# Shaping a minibinder for a Suppressor of fused domain protein

The target is a Suppressor of fused domain protein from the Terrabacteria group, possibly one domain of a longer chain. Its site spans helices, strands and loops, mixing methionines and aromatic rings with charged side chains.

Target sequence: MSYEEFVEKAEKDEEWAPGWEAIDEVFDHLYPNQQPKHFATNMTARAMFGGNEYLDGYSIYTSANGYQHIVTYGMTNLYFEKDKYGQEWNRWGYEMTMKLPVEDVQDCMWALDVLSNMARYTYTTNRFFEPYQLIGNKGQPIKLHTDTAITALLTIADTEAHGVDTVYGRTDFIQLVGITQPEYEMLSNNVPRIKEFVEKLRKKYPNLETDLNRTESIVF

Starting binder, 67 residues with two helices: MSRFRQARREELEILEEAREVLRRAYEENGGYLRFEGDRPVLSPELEEEYERLEEKYEEWFARYFRR

Predicted starting complex, target first:
Amino acid sequence: MSYEEFVEKAEKDEEWAPGWEAIDEVFDHLYPNQQPKHFATNMTARAMFGGNEYLDGYSIYTSANGYQHIVTYGMTNLYFEKDKYGQEWNRWGYEMTMKLPVEDVQDCMWALDVLSNMARYTYTTNRFFEPYQLIGNKGQPIKLHTDTAITALLTIADTEAHGVDTVYGRTDFIQLVGITQPEYEMLSNNVPRIKEFVEKLRKKYPNLETDLNRTESIVF
Amino acid sequence: MSRFRQARREELEILEEAREVLRRAYEENGGYLRFEGDRPVLSPELEEEYERLEEKYEEWFARYFRR
């Protein structure tokens, strides 16, 4: 789409959200004829921190493979922004995802808070994520007030949601994957082996679902 | 774009009202806010006002996004 076509379309359609629609296109292809559940960012969090530079929301799609697939909206430019046309990357260059092997969408709500915290980290520090990075939580569970053995996160390219080119630039999808504290410590001491770890984890969780009930660690 | 500018203006108005409720709670408590999880603990009058703002925020989101 040329710059002139971009401006012309925005003038004709006040509800056109090209970045938002690009995310939806990817997930509608993965989950055809499904209406996802949509959630806004928590009002209290936005009120306390001020500004409008937080995630706009989340969608949760249900996979026939037995997991909920969560995607964020707001790490990338979503709406008409003339000055953002034609960049290499759409703002931070990605939205975040997680996959949770749960039947009830209500059991995903804690993960929206995790994603919100990850977005705020980037917005406040200007540090963004790339695949095969580790994010610790000081040995504390990633779901508050539980005793899950999952205490850290690993980033990867989403196993199913491939990147898409937008009028603003490329939008990728970075999946957050829960790992145990022994795994986090092992991998922190041997970063080159993260890809080998991911291959081993995929044997049990082919789409790298975060299972809060997992207690056994993959160690080398 | 005017629709999204309107949406942002309405959002900011709701957030400002929420901040005012939190400021009043801070004053009522003598200089602090108490939370249960991620939810502020408010006096009954402030709690009723905050609940209306949360409903308003959800309605705002539904009105402007994913109809």

Every structure and binding outcome here is computed, and none comes from measurement. Each step makes replacements in the best binder so far, called the reference.

## Step 1

Problem: How does p.Glu11Phe + p.Tyr50Ile + p.Phe61Tyr + p.Arg66Asp affect the starting binder?

Solution: It is predicted to bind worse. The original residues supply a salt bridge to target Arg46, a hydrogen bond to target Thr44 and packing around target His38. The variant cannot be placed reliably, and no single replacement can be blamed.

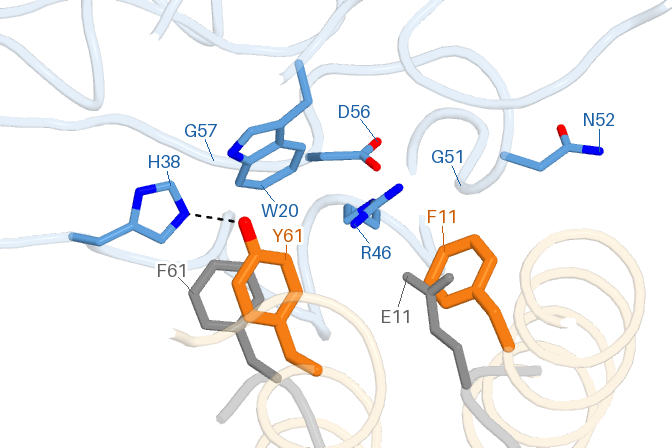
Replacements p.Phe61Tyr + p.Glu11Phe near target His38 and Arg46, with old side chains gray, new ones orange and target residues blue. Dashes in these pictures mark polar contacts in a single prediction; a bond that most other predictions lack is treated as absent in the text.

## Step 2

Problem: What does p.Ser2Tyr do in the binder's opening loop?

Solution: Predicted binding is reduced. The serine has no stable target contact and the variant's pose is uncertain, so contacts offer no explanation.

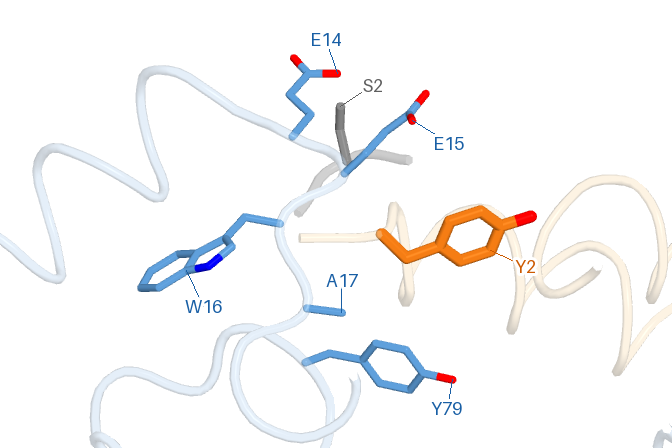
The p.Ser2Tyr variant laid onto the reference pose, near target Glu14 and Glu15.

## Step 3

Problem: How does p.Tyr50Arg fare in the second helix?

Solution: It is predicted to destabilize the complex. The tyrosine lies against target Met43 and hydrogen-bonds to Thr44. Flexible, charged arginine probably cannot do both jobs, though no dependable structure confirms this.

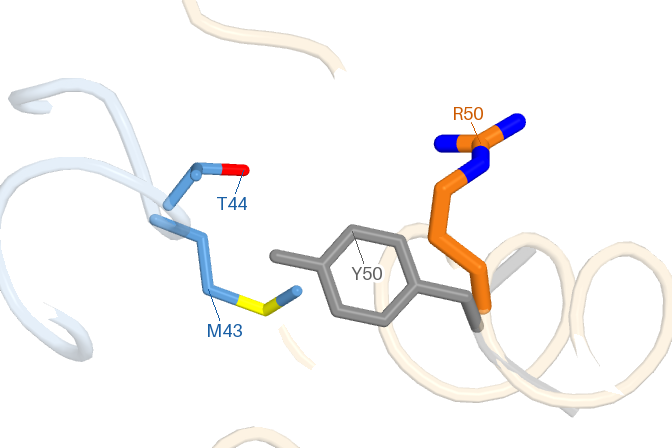
The p.Tyr50Arg variant laid onto the reference pose, beside target Met43 and Thr44.

## Step 4

Problem: What follows from p.Phe4Leu in the first helix?

Solution: The variant is predicted to bind more weakly. Phenylalanine rests on target Tyr79. Leucine's placement is unresolved, but its smaller, nonaromatic side chain may cover that ring less well.

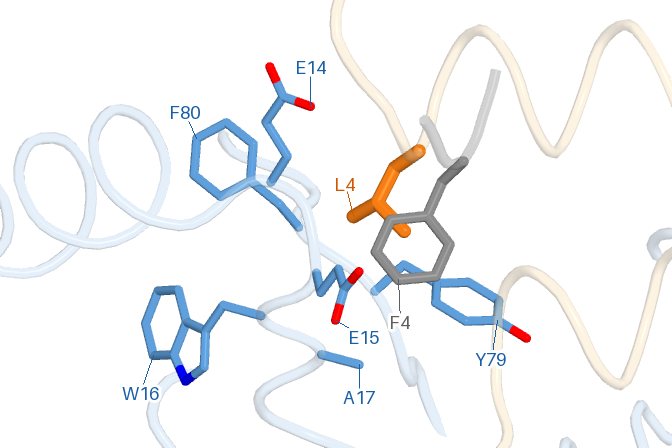
Replacement p.Phe4Leu near target Ala17 and Tyr79.

## Step 5

Problem: What about p.Met1Gln at the binder's tip?

Solution: It is computed to be unfavorable, so the starting design remains the reference. With no persistent methionine contact and no trustworthy new pose, the cause is unclear.

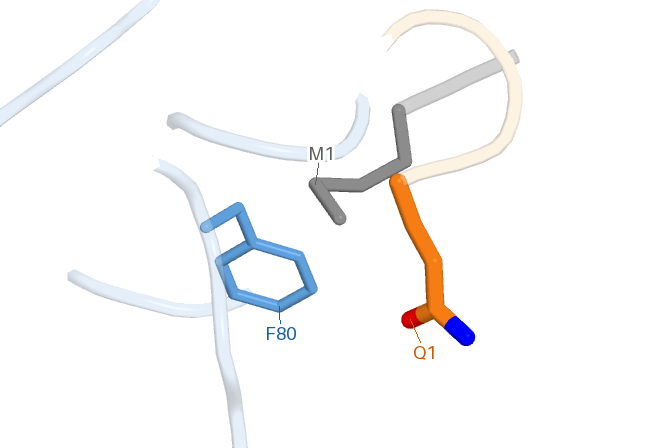
Replacement p.Met1Gln with target Phe80.

## Step 6

Problem: How does p.Arg3Lys + p.Phe4Trp + p.Asp38Asn + p.Val41Ile fare?

Solution: It is predicted to bind better and becomes the reference. Binder Lys3 keeps the salt bridge to target Glu15 and adds a backbone hydrogen bond with Glu14. The larger ring of binder Trp4 still meets target Tyr79, reaches Glu15 and Ala17, and hydrogen-bonds to the Trp16 backbone, which phenylalanine's ring cannot do.

In the binder's central loop, Asn38 turns a like-charge encounter with target Asp113 into a hydrogen bond, while Ile41, like valine, makes no lasting contact. Binder Arg67 also gains salt bridges to target Asp24 and Asp28. This step alone cannot apportion the credit.

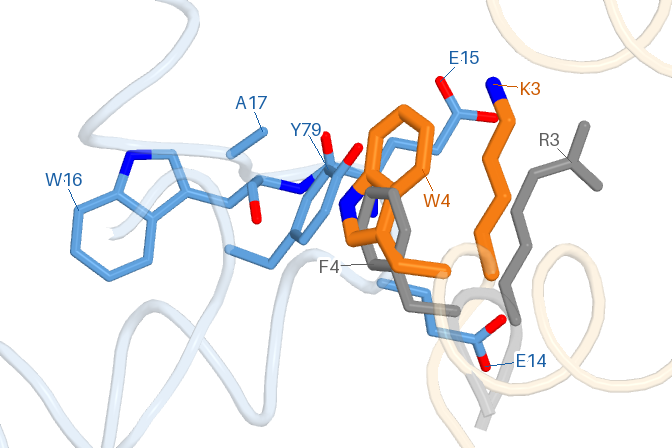
Replacements p.Phe4Trp + p.Arg3Lys near target Glu15, Trp16 and Tyr79.

## Step 7

Problem: What does p.Ser2Thr do?

Solution: Predicted binding is essentially unchanged, and serine stays. Both small hydroxyl-bearing residues only graze target Glu14.

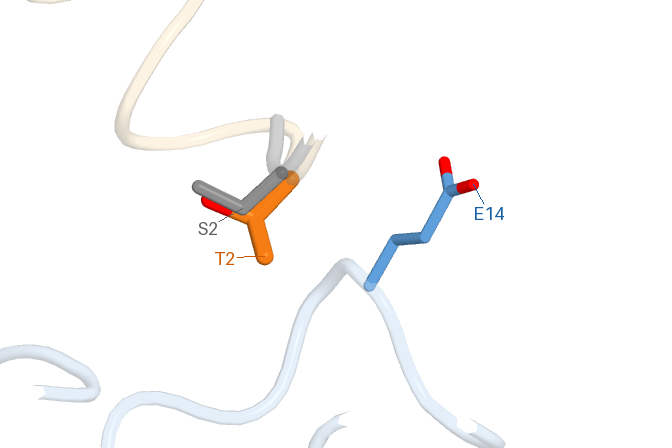
Replacement p.Ser2Thr beside target Glu14.

## Step 8

Problem: What follows from p.Ile14Ala + p.Leu15Asn + p.Phe35Pro + p.Tyr50Phe?

Solution: Predicted binding is greatly reduced. In the reference, these binder residues respectively brush target Met43, lie against Arg46 and Ala47, cover Met48, and engage Met43 and Thr44. No reliable pose emerges, but losing nonpolar bulk and a hydroxyl together plausibly loosens the hold on this helical patch.

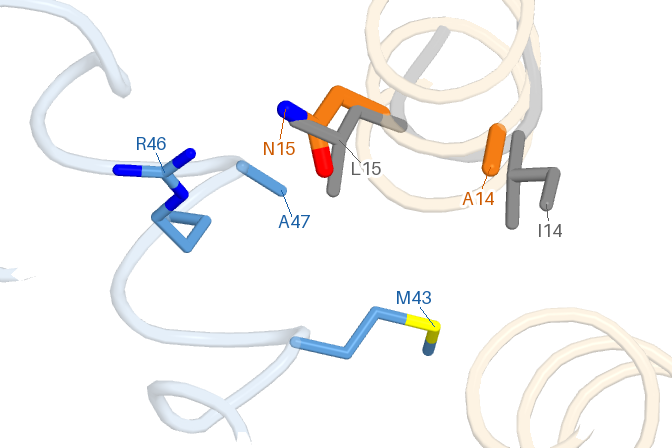
Replacements p.Leu15Asn + p.Ile14Ala laid onto the reference pose, near target Met43, Arg46 and Ala47.

## Step 9

Problem: How does p.Glu11Trp fare in the first helix?

Solution: It is computed to be strongly unfavorable. Tryptophan lies against target Arg46, Gly51 and Asn52 but gives up the salt bridge to Arg46. Binder Lys3 and Trp4 also lose hydrogen bonds to the target backbone. Binder Tyr57 gains one to target Thr41, and binder Arg8 no longer crowds target Arg46, yet these gains apparently cannot compensate.

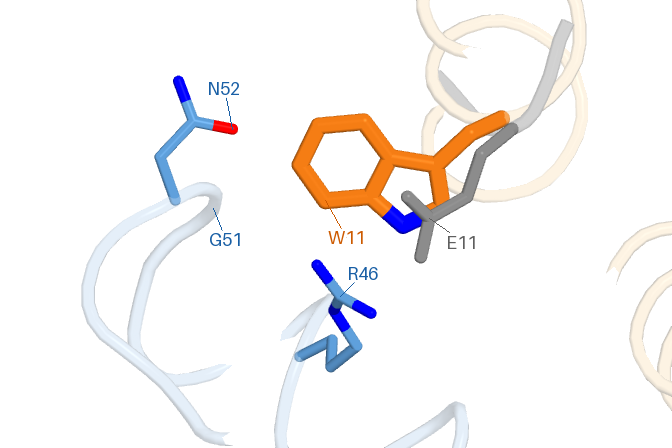
Replacement p.Glu11Trp with target Arg46, Gly51 and Asn52.

## Step 10

Problem: What does p.Lys3Arg + p.Glu11Phe + p.Tyr57Phe + p.Phe65Tyr do?

Solution: The variant is predicted to bind far worse. Its pose is uncertain, and losing the salt bridge to target Arg46 is only one suspect: the binder rings that meet target Ala40 and Met43 (position 57) and Trp20 and Tyr79 (position 65) change too.

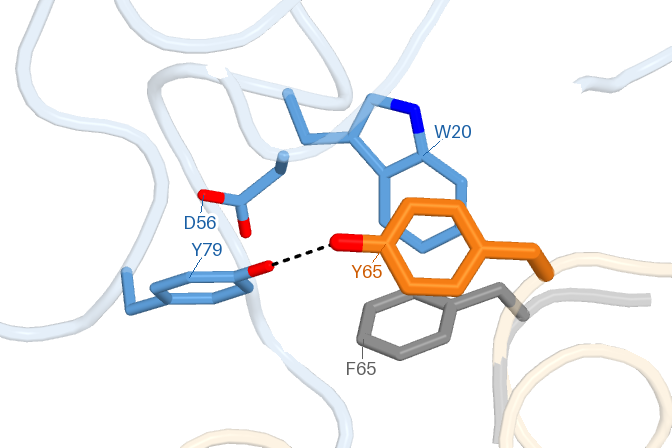
Replacement p.Phe65Tyr near target Trp20, Asp56 and Tyr79.

## Step 11

Problem: What about p.Asn38Asp in the central loop?

Solution: It is predicted to destabilize the complex severely. The hydrogen bond to target Asp113 gives way to two neighboring negative charges. Since the side chains are nearly the same size, repulsion is the likely cause, suggesting that asparagine contributes to the gain in step 6.

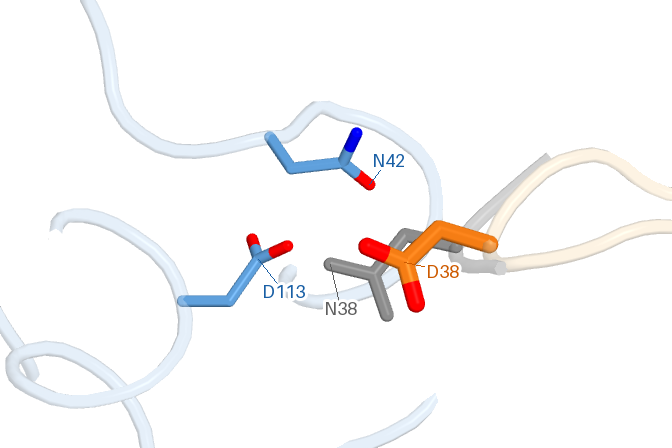
Replacement p.Asn38Asp with target Asn42 and Asp113.

## Step 12

Problem: How does p.Lys3Met fare?

Solution: Predicted binding is about the same, and lysine stays. Methionine still rests on target Glu15 but loses the salt bridge there and the backbone bond to Glu14, so those polar contacts seem dispensable.

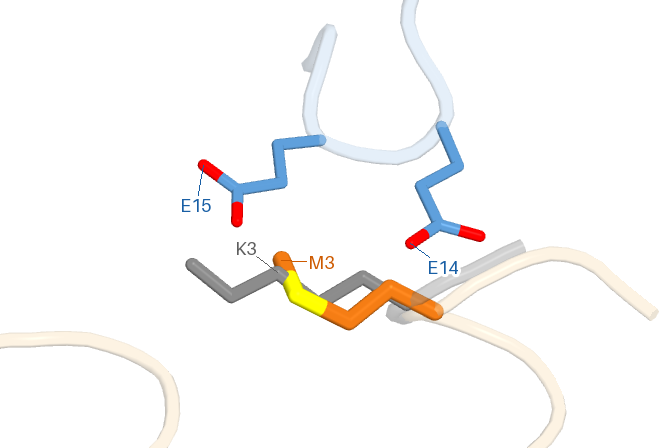
Replacement p.Lys3Met beside target Glu14 and Glu15.

## Step 13

Problem: What follows from p.Lys3Arg + p.Glu11Phe + p.Tyr32Trp + p.Asn38Gly?

Solution: This binder is predicted to bind much more weakly. It lacks the side chains that pair with target Arg46 and Asp113, which may explain the drop, whereas binder Tyr32 has no regular contact to lose. The new contacts cannot be read reliably.

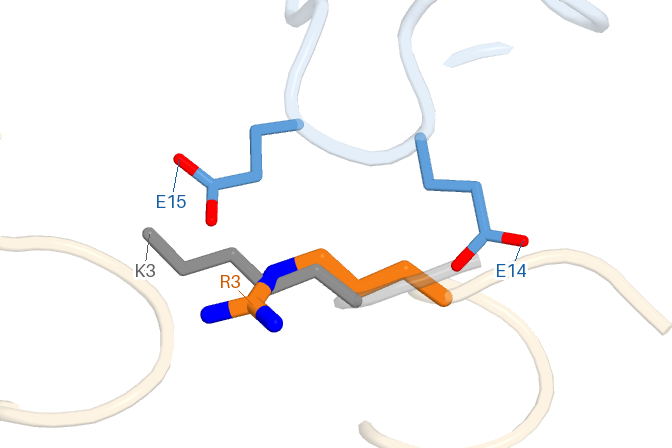
Replacement p.Lys3Arg beside target Glu14 and Glu15.

## Step 14

Problem: What does p.Glu36Asp do in the central loop?

Solution: It is predicted to bind far more tightly and becomes the reference. Glutamate has no settled partner, whereas aspartate hydrogen-bonds to target His145, perhaps because its shorter side chain positions the carboxylate better. Binder Asn38 loses its bond to target Asp113, suggesting that avoiding repulsion there matters more than that particular bond.

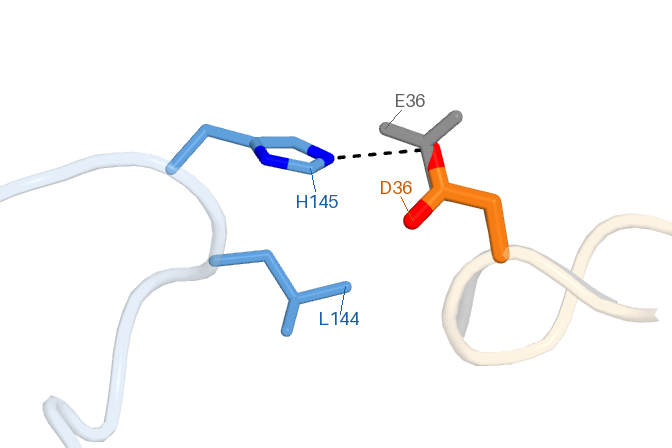
Replacement p.Glu36Asp near target Leu144 and His145, with the old binder laid onto the new pose.

## Step 15

Problem: How does p.Leu12Glu fare in the first helix?

Solution: Predicted binding is improved, and the replacement is kept. Neither residue consistently touches the target. Binder Arg8 gains a hydrogen bond to target Tyr79, so the benefit may be indirect.

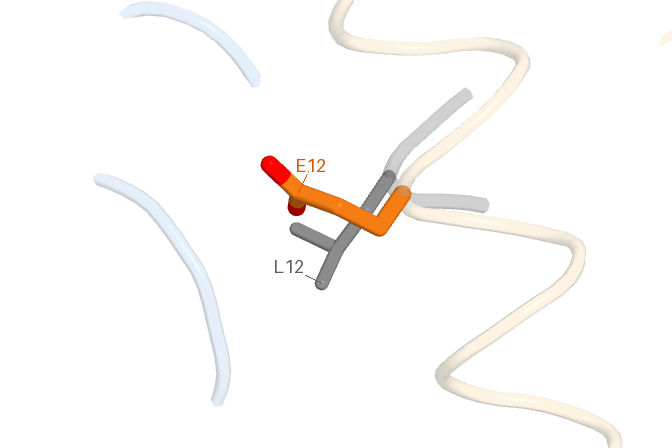
Replacement p.Leu12Glu, with no target residue close enough to draw.

## What this target wants

The best design carries the replacements of steps 6, 14 and 15 and is predicted to bind far better than the start, with a confidently modelled interface.

Final binder: MSKWRQARREEEEILEEAREVLRRAYEENGGYLRFDGNRPILSPELEEEYERLEEKYEEWFARYFRR

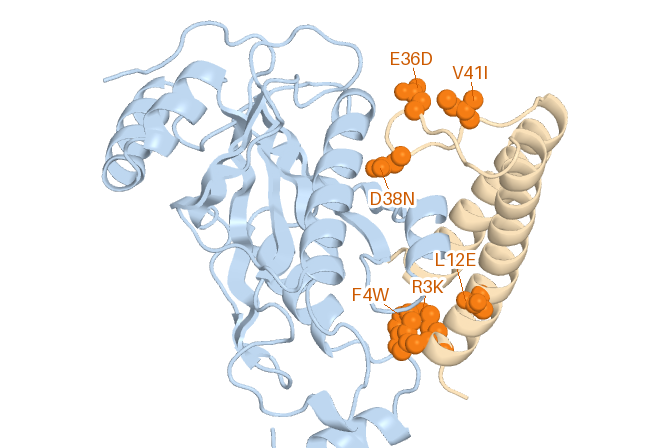
The final complex, with the target pale blue, the binder pale orange and side chains that differ from the start as orange spheres.

The predictions favor broad nonpolar coverage. Binder Ala18, Tyr50, Leu53 and Tyr57 surround target Met43, while binder Leu15 and Phe35 cover target Ala47 and Met48. Aromatic rings suit binder position 61, against target His38 to Ala40, and positions 4 and 65, around target Tyr79.

They also favor matched polar partners: glutamate at binder position 11 for target Arg46, aspartate at 36 for target His145, and neutral asparagine at 38, which ends up bonded to target Asn117. Binder Arg8 pairs with target Asp56, and binder Arg67 with target Asp24 and Asp28. Glutamate is preferred to leucine at binder position 12.

In the binder, the predictions argue against a negative charge at 38, an aromatic ring at 11, arginine at 50 and leucine at 4.